# Substitutions in a minibinder against a Gemmataceae SUI1 domain-containing protein

The binder covers two helices and their neighbouring loops on a SUI1 domain-containing protein from Gemmataceae. The helical surface is rich in alanine, glycine and leucine and includes an arginine, while the loops mix charged and nonpolar residues.

Target sequence: MAKVFRTTLFVSADLAKAEGARAAFDSAAGRLGMPWRGVTVAPAAFAGVEVIVPLDGSAPDGWTGRVEKWAAGDTGAAAAGLIARLLGGSDEELPPKPASPPPPAPPKKVHTVKLSRETAGRKGKGVTVVSELPLGEDALKELATQLKNKCGTGGTAKDGRIEIQGDHRDKLAQELEKLGYKVKRSGG

Starting binder, a 68-residue helical design: SRRRARQLALFRDASVEEGYIYGRILIKHFAPDPDSPRNRRYRRELREAYRAGDRDRARATIAKILAQ

This is the structural model for those sequences.
């Protein structure tokens, strides 16, 4: 039976990075039904901390307990892999993904697509919306799959719009520009 | 069960990457017989969904794994 970890401490000089990892860990633990939680503020003498995850370097001086790495790339996958290691197994690695069929090429004319963020009523989370896409439903779904995979999150595609969970405006802009679109940002 | 229904709902927005990793964890650490022919098939289905980028198939496979 795997040991129940009460507190995992995520350490980074960049608190936003530590909080992102903590939130992904708590979400992953919830999906697996595990009563585990992460923190980003070290208690005195590390009381109650069972494992430290340094995101930028080494564990803090004075820590002699378990240290686990945080994998680069998709944050959700990194959290799931961490839990797999805490459960006493090898880290599950994603297999190489075969090349997906490329998304349909944009039309010969350069199209400008719109990126925006919607946060209606949700704390700290929202969706990133890609709109004004000149694509039919099938091509839209294929593009949505590519973009969701690049962002490591969920989303929907319909009626010329793609909605991706979370704030991924910078990454989505890069991916759309690689595909030949101009990107217009609106909203914050 | 009510616990399993809540657990499955947490996968509604999971990426195909997340579905692959979580599905394999659920089989390896939480299934009653991880090496059964059924669970070998589920691992194959997870890999195929991942390769195809097919989130709906990944979630359907997770539902089957959770129902064991």
């Amino acid at each position: 039976m795997a040991k129940v970890f009460r507190t995992t401490l995520f350490v980074s000089a960049d608190l936003a990075k530590a909080e992102g990892a903590r939130a992904a860990f708590d979400s992953a633990a919830g999906r697996l039904g595990m009563p585990w939680r992460g923190v980003t503020v070290a208690p005195a003498a590390f009381a109650g901390v069972e494992v430290i995850v340094p995101l930028d370097g080494s564990a803090p001086d004075g820590w002699t307990g378990r240290v686990e790495k945080w994998a680069a790339g998709d944050t959700g996958a990194a959290a799931a892999g961490l839990i797999a290691r805490l459960l006493g197994g090898s880290d599950e690695e994603l297999p190489p993904k075969p090349a997906s069929p490329p998304p349909p090429a944009p039309p010969k004319k350069v199209h400008t697509v719109k990126l925006s963020r919607e946060t209606a009523g949700r704390k700290g989370k929202g969706v990133t919306v890609v709109s004004e896409l000149p694509l039919g439903e099938d091509a839209l779904k294929e593009l949505a799959t590519q973009l969701k995979n690049k962002c490591g999150t969920g989303g929907t595609a319909k009626d010329g719009r793609i909605e991706i969970q979370g704030d991924h405006r910078d990454k989505l802009a890069q991916e759309l520009e690689k595909l030949g679109y101009k990107v217009k940002r609106s909203g914050g | 069960s009510r616990r399993r229904a809540r657990q499955l709902a947490l996968f509604r927005d999971a990426s195909v990457e997340e579905g692959y990793i979580y599905g394999r964890i659920l089989i390896k650490h939480f299934a009653p017989d991880p090496d059964s022919p059924r669970n070998r098939r589920y691992r194959r289905e997870l890999r195929e969904a991942y390769r195809a980028g097919d989130r709906d198939r990944a979630r359907a496979t997770i539902a089957k794994i959770l129902a064991q």

All structures and binding changes described here are computational predictions rather than experimental observations. Each step modifies the best design so far, called the template, and is compared with it.

## Step 1. Positions 18, 24 and 50

The binder's glutamate 18 changes to tyrosine, arginine 24 to glutamine and tyrosine 50 to phenylalanine. In the template, Glu18 forms a salt bridge with target Arg31 and touches Gly76, while Arg24 pairs with target Glu92. Tyr50 lies against target Leu94, Pro95 and Lys97 and hydrogen-bonds to the Pro95 backbone.

The modelled interaction gets much weaker, and the template stays. The variant cannot be placed reliably. Removing two charged partners and a hydroxyl could explain this, but their effects cannot be separated.

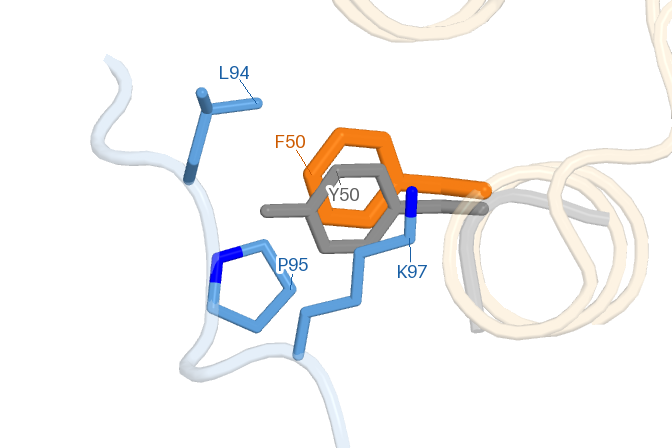
Tyrosine 50 (gray) to phenylalanine (orange), overlaid on the template's pose beside target Leu94, Pro95 and Lys97 (blue). Throughout, dashed lines are the polar contacts of just the one model drawn; the description keeps to bonds found in a majority of the models.

## Step 2. Position 11

Phenylalanine 11, which rests against target Arg31 from the binder's first helix, changes to methionine.

The modelled interaction is essentially unchanged, so Phe11 remains. Methionine also reaches Arg31, suggesting that either nonpolar side chain serves. Binder Ile25 gains contact with target Ile83, while binder Tyr22 loses target Ala28 and Ala80, and binder Leu26 loses target Leu32.

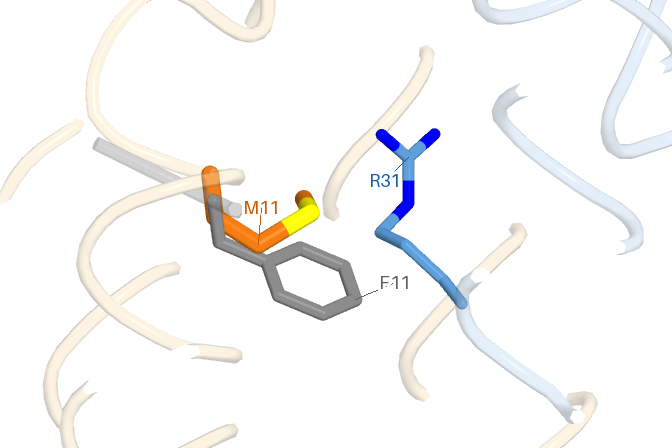
Phenylalanine 11 to methionine, beside target Arg31.

## Step 3. Positions 2, 38 and 44

Arginine 2 changes to glutamate in the binder's first helix, along with arginine 38 to glutamate and arginine 44 to alanine in the third. None consistently touches the target.

The modelled interaction gets stronger, and this variant becomes the template. The new residues also lack steady contacts, leaving the gain unexplained at the interface. Reduced positive charge may ease repulsion within this arginine-rich binder.

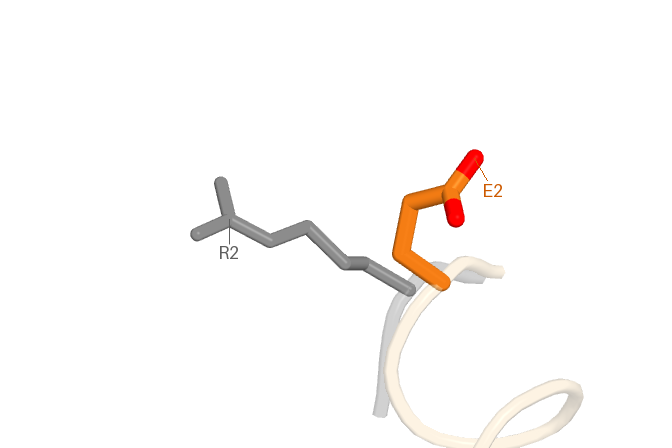
Arginine 2 to glutamate, with no target residue close enough to draw.

## Step 4. Position 50

The substitution is tyrosine 50 to arginine, where the binder's third helix meets target Leu94, Pro95 and Lys97.

A much weaker modelled interaction results, and Tyr50 is kept. No dependable binding arrangement emerges. A flexible, charged chain probably replaces the ring poorly on this leucine and proline surface, and it may repel Lys97.

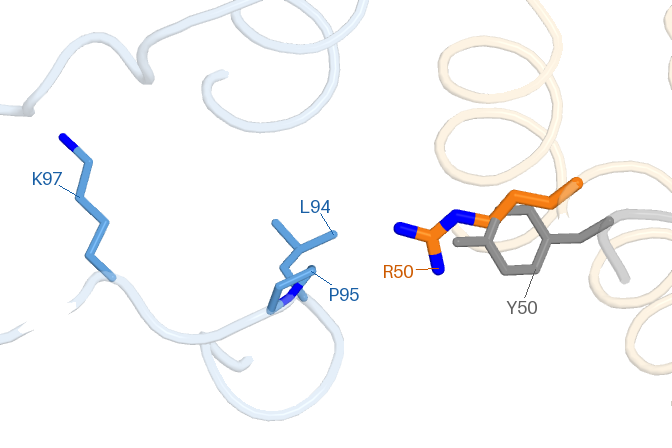
Tyrosine 50 to arginine, with target Leu94, Pro95 and Lys97.

## Step 5. Positions 31 and 59

Alanine 31 changes to glutamine in a binder loop, and arginine 59 to tyrosine in the fourth helix. Neither original residue has a persistent target contact.

The modelled interaction becomes much stronger, and both substitutions are carried forward. Neither new residue engages the target steadily. Elsewhere, binder Ser15 gains a hydrogen bond to target Asp74, binder Glu17 approaches that same like-charged residue, and binder Glu18 reaches target Ala77. Binder Gln7 and Leu10 lose packing against target Arg31 and Gly30, respectively. The benefit may come indirectly from altered seating, and cannot be assigned to either substitution.

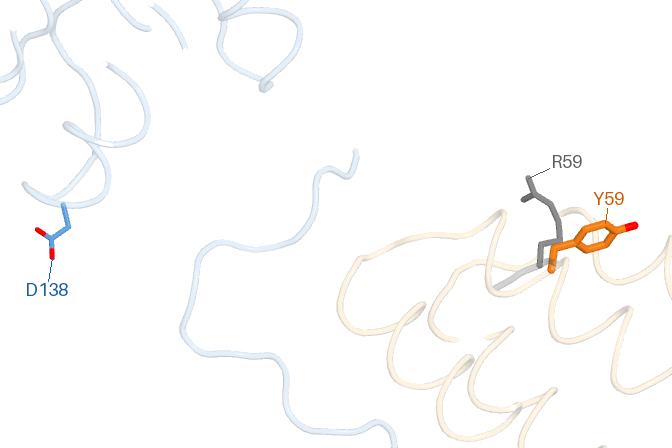
Arginine 59 to tyrosine, shown with target Asp138.

## Step 6. Position 31

Binder glutamine 31, a loop residue without a steady target partner, changes to proline.

This weakens the modelled interaction, so glutamine stays. Proline makes no lasting contact either, but neighbouring Phe30 loses target Lys3. Proline's restricted backbone may distort the end of the second helix.

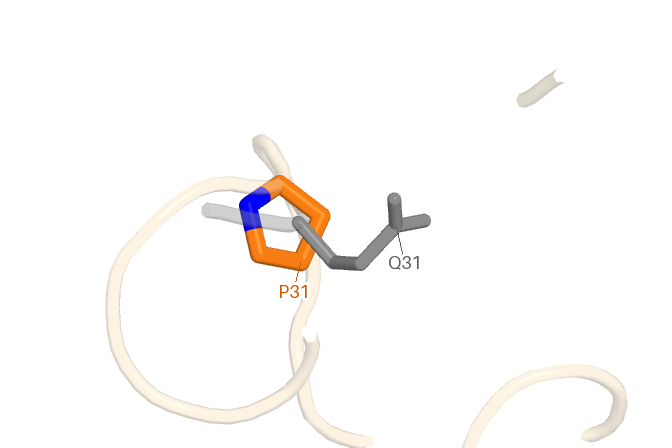
Glutamine 31 to proline, with no target residue within drawing range.

## Step 7. Positions 20, 29 and 50

The binder's tyrosine 20 changes to arginine, histidine 29 to tyrosine and tyrosine 50 to arginine. Both original tyrosines lie against target Leu94 and Pro95, while His29 touches target Leu87.

The modelled interaction is far weaker, and the template is retained. Neither arginine holds a target contact, and the binder shifts. Tyr29 keeps Leu87 and hydrogen-bonds to the backbone of target Gly88. Binder Ile25 gains target Ile83 and Leu87, but binder Gln7 loses its bond to target Arg31. Lost aromatic packing probably outweighs the gains, consistent with step 4.

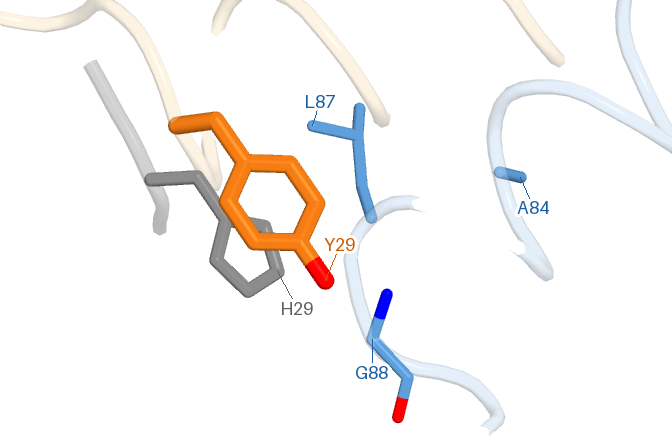
Histidine 29 to tyrosine, near target Ala84, Leu87 and Gly88.

## Step 8. Positions 10, 15 and 50

Binder leucine 10 changes to methionine, serine 15 to alanine and tyrosine 50 to histidine. Leu10 holds target Arg31 through packing and a backbone hydrogen bond, Ser15 bonds to target Asp74, and Tyr50 covers the loop around target Pro95.

The modelled interaction weakens sharply, and nothing is adopted. The variant's position on the target is uncertain. Alanine lacks serine's hydroxyl, and histidine is shorter than tyrosine, so lost hydrogen bonds may contribute.

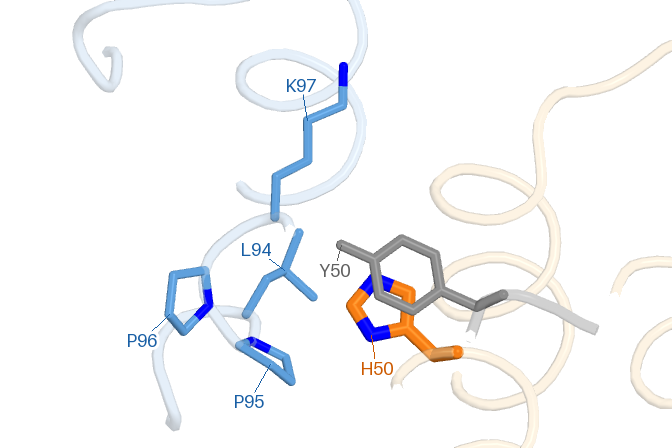
Tyrosine 50 to histidine, beside target Leu94, Pro95, Pro96 and Lys97.

## Step 9. Positions 22 and 25

In the binder's second helix, tyrosine 22 changes to tryptophan and isoleucine 25 to glutamate. Tyr22 contacts target Ala28, Arg31, Leu32 and Ala80, also hydrogen-bonding to Arg31. Ile25 sits against target Leu32 and Ala84.

The pair gives a much weaker modelled interaction and is discarded. No reliable complex is predicted. Tryptophan may crowd the site, while glutamate would bring an unpaired charge onto a nonpolar patch.

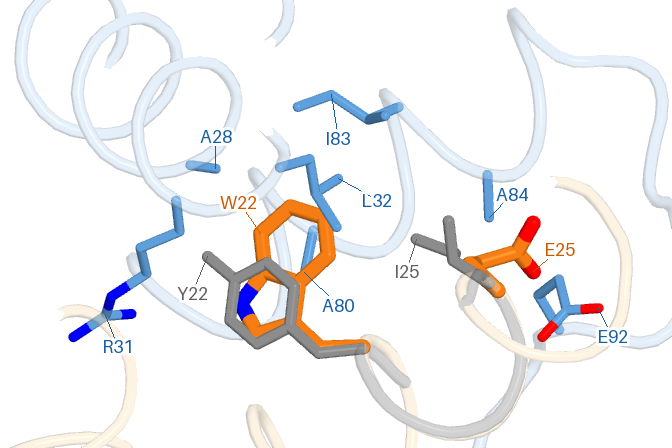
Tyrosine 22 to tryptophan and isoleucine 25 to glutamate, overlaid on the template's pose near target Ala28, Arg31, Leu32, Ala80 and Ala84.

## Step 10. Positions 29 and 51

Binder histidine 29 changes to leucine and arginine 51 to isoleucine. His29 touches target Leu87, whereas Arg51, in the third helix, has no regular partner.

The modelled interaction gets much weaker, leaving the template in place. Leu29 still meets Leu87, and Ile51 adds target Pro98, but binder Glu18 loses target Ala77 and binder Phe30 loses target Lys3. These modest differences do not readily explain so large a decline.

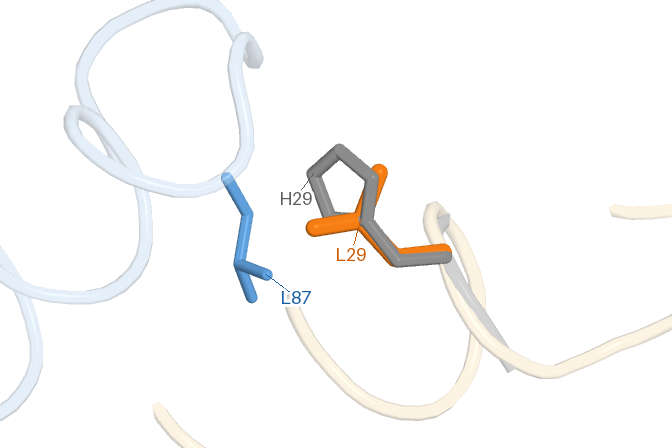
Histidine 29 to leucine, next to target Leu87.

## Step 11. Positions 14, 21 and 25

The binder's alanine 14 changes to tryptophan, isoleucine 21 to threonine and isoleucine 25 to methionine. Ala14 only grazes target Arg31. Ile21 covers target Ala77, Ala80, Gly81 and Leu94, and Ile25 covers target Leu32 and Ala84.

Together they greatly weaken the modelled interaction and are dropped. The binder finds no well-defined placement. Threonine's smaller, polar side chain, methionine's flexibility or tryptophan's bulk could each disturb the fit.

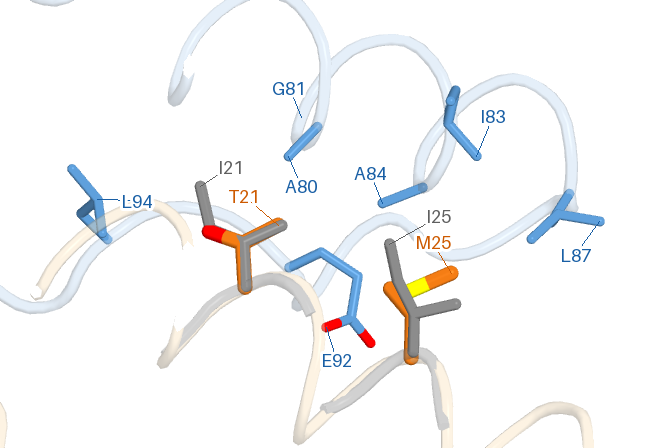
Isoleucine 21 to threonine and isoleucine 25 to methionine, overlaid on the template's pose near target Ala80, Gly81, Ala84 and Leu94.

## Step 12. Position 14

Alanine 14, the binder loop residue that lightly brushes target Arg31, changes to valine.

The modelled interaction strengthens, and Val14 joins the template. Valine now packs against Arg31, probably because its extra methyl groups fill a small gap beside the arginine.

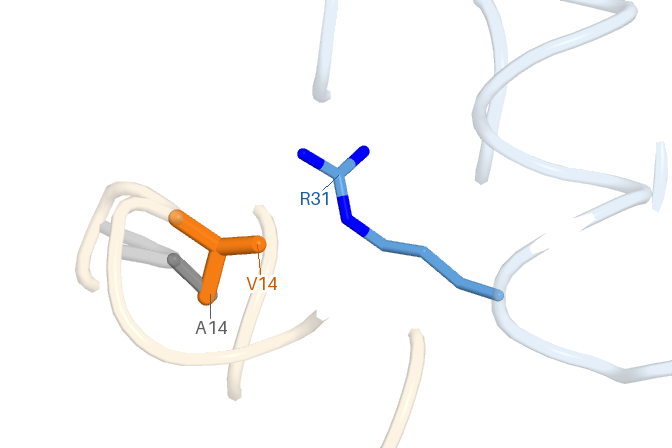
Alanine 14 to valine, beside target Arg31.

## Step 13. Position 18

Binder glutamate 18 changes to lysine. The glutamate pairs with target Arg31, touches Gly76 and Ala77, and lies near the like-charged Asp74.

The modelled interaction is much weaker, so Glu18 stays. Lysine keeps Gly76 and forms a salt bridge with Asp74, but the Arg31 bridge disappears, as does binder Ser15's bond to Asp74. The new pairing apparently cannot compensate for those it displaces.

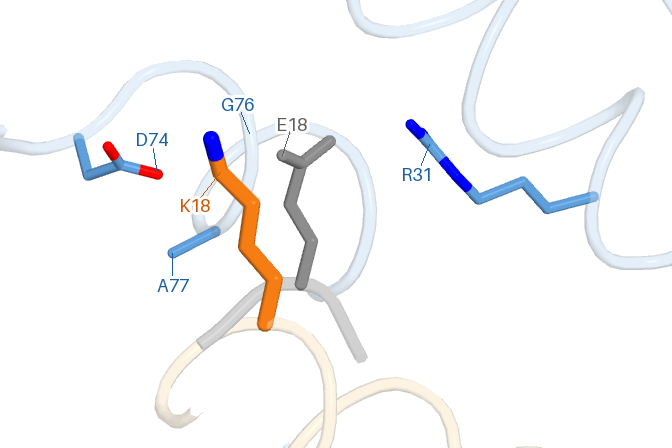
Glutamate 18 to lysine, among target Arg31, Asp74, Gly76 and Ala77.

## Step 14. Positions 7, 10 and 18

Binder glutamine 7 changes to histidine, leucine 10 to isoleucine and glutamate 18 to valine. All three original residues engage target Arg31, the first two through hydrogen bonds and the third through a salt bridge.

The modelled interaction weakens greatly, and the template stands. No trustworthy pose is obtained. Losing the acid is a plausible cause, as in step 13, although the other substitutions may contribute.

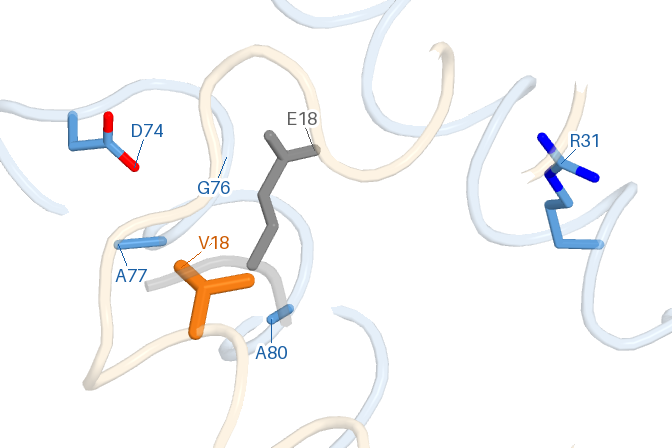
Glutamate 18 to valine, with target Arg31, Asp74, Gly76, Ala77 and Ala80.

## Step 15. Position 25

Binder isoleucine 25, seated against target Leu32 and Ala84, changes to proline.

The result is a far weaker modelled interaction, and isoleucine is retained. The variant has no reliable placement. Proline lacks the backbone hydrogen needed for helical bonding, so it probably disrupts the second helix as well as its packing.

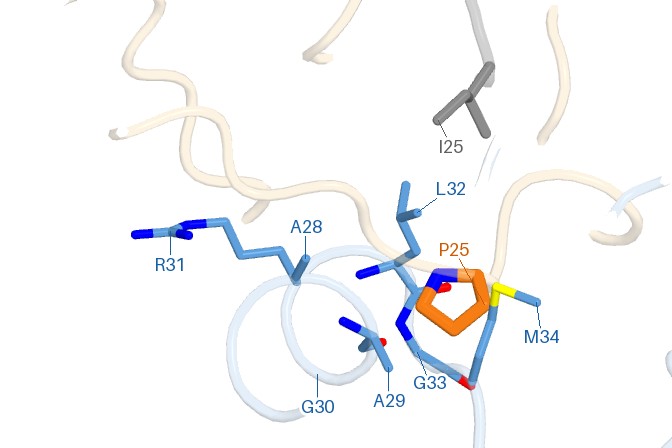
Isoleucine 25 to proline, overlaid on the template's pose with target residues Ala28 through Met34.

## The resulting design and what the predictions favor

The best design comes from step 12, with a much stronger predicted interaction than the start and a confidently modelled interface. It carries Glu2, Val14, Gln31, Glu38, Ala44 and Tyr59.

Final sequence: SERRARQLALFRDVSVEEGYIYGRILIKHFQPDPDSPENRRYRAELREAYRAGDRDRAYATIAKILAQ

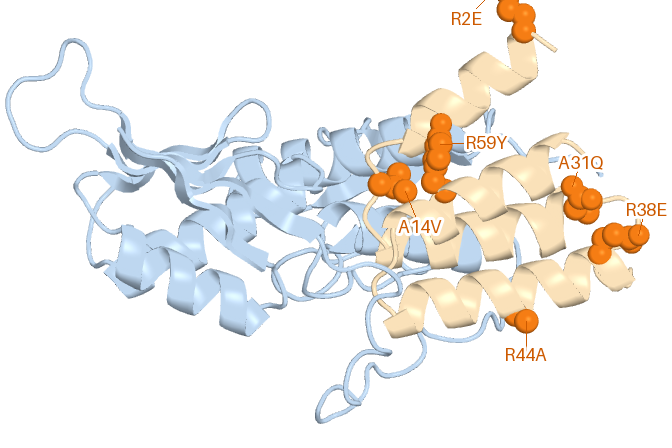
The final complex, with the target pale blue, the binder pale orange and side chains that differ from the start as orange spheres.

The predictions favor a second helix that lays Ile21, Tyr22, Ile25 and Leu26 across the target's alanine- and leucine-rich surface, although most tests of this face combine substitutions. Around target Arg31, they favor an acid at binder position 18, a compact nonpolar residue such as valine at 14, and phenylalanine or methionine at 11. The target's Leu94 and Pro95 are covered by binder Tyr20 and Tyr50, with the clearest evidence for Tyr50. Binder Ser15 and Arg24 supply polar partners for target Asp74 and Glu92.

Outside the interface, the predictions favor the less positive combination of Glu2, Glu38 and Ala44, and the pairing of Gln31 with Tyr59. They disfavor a positive side chain at binder position 18 or 50, proline at 25 or 31, and combinations that put polar residues at 21 or 25.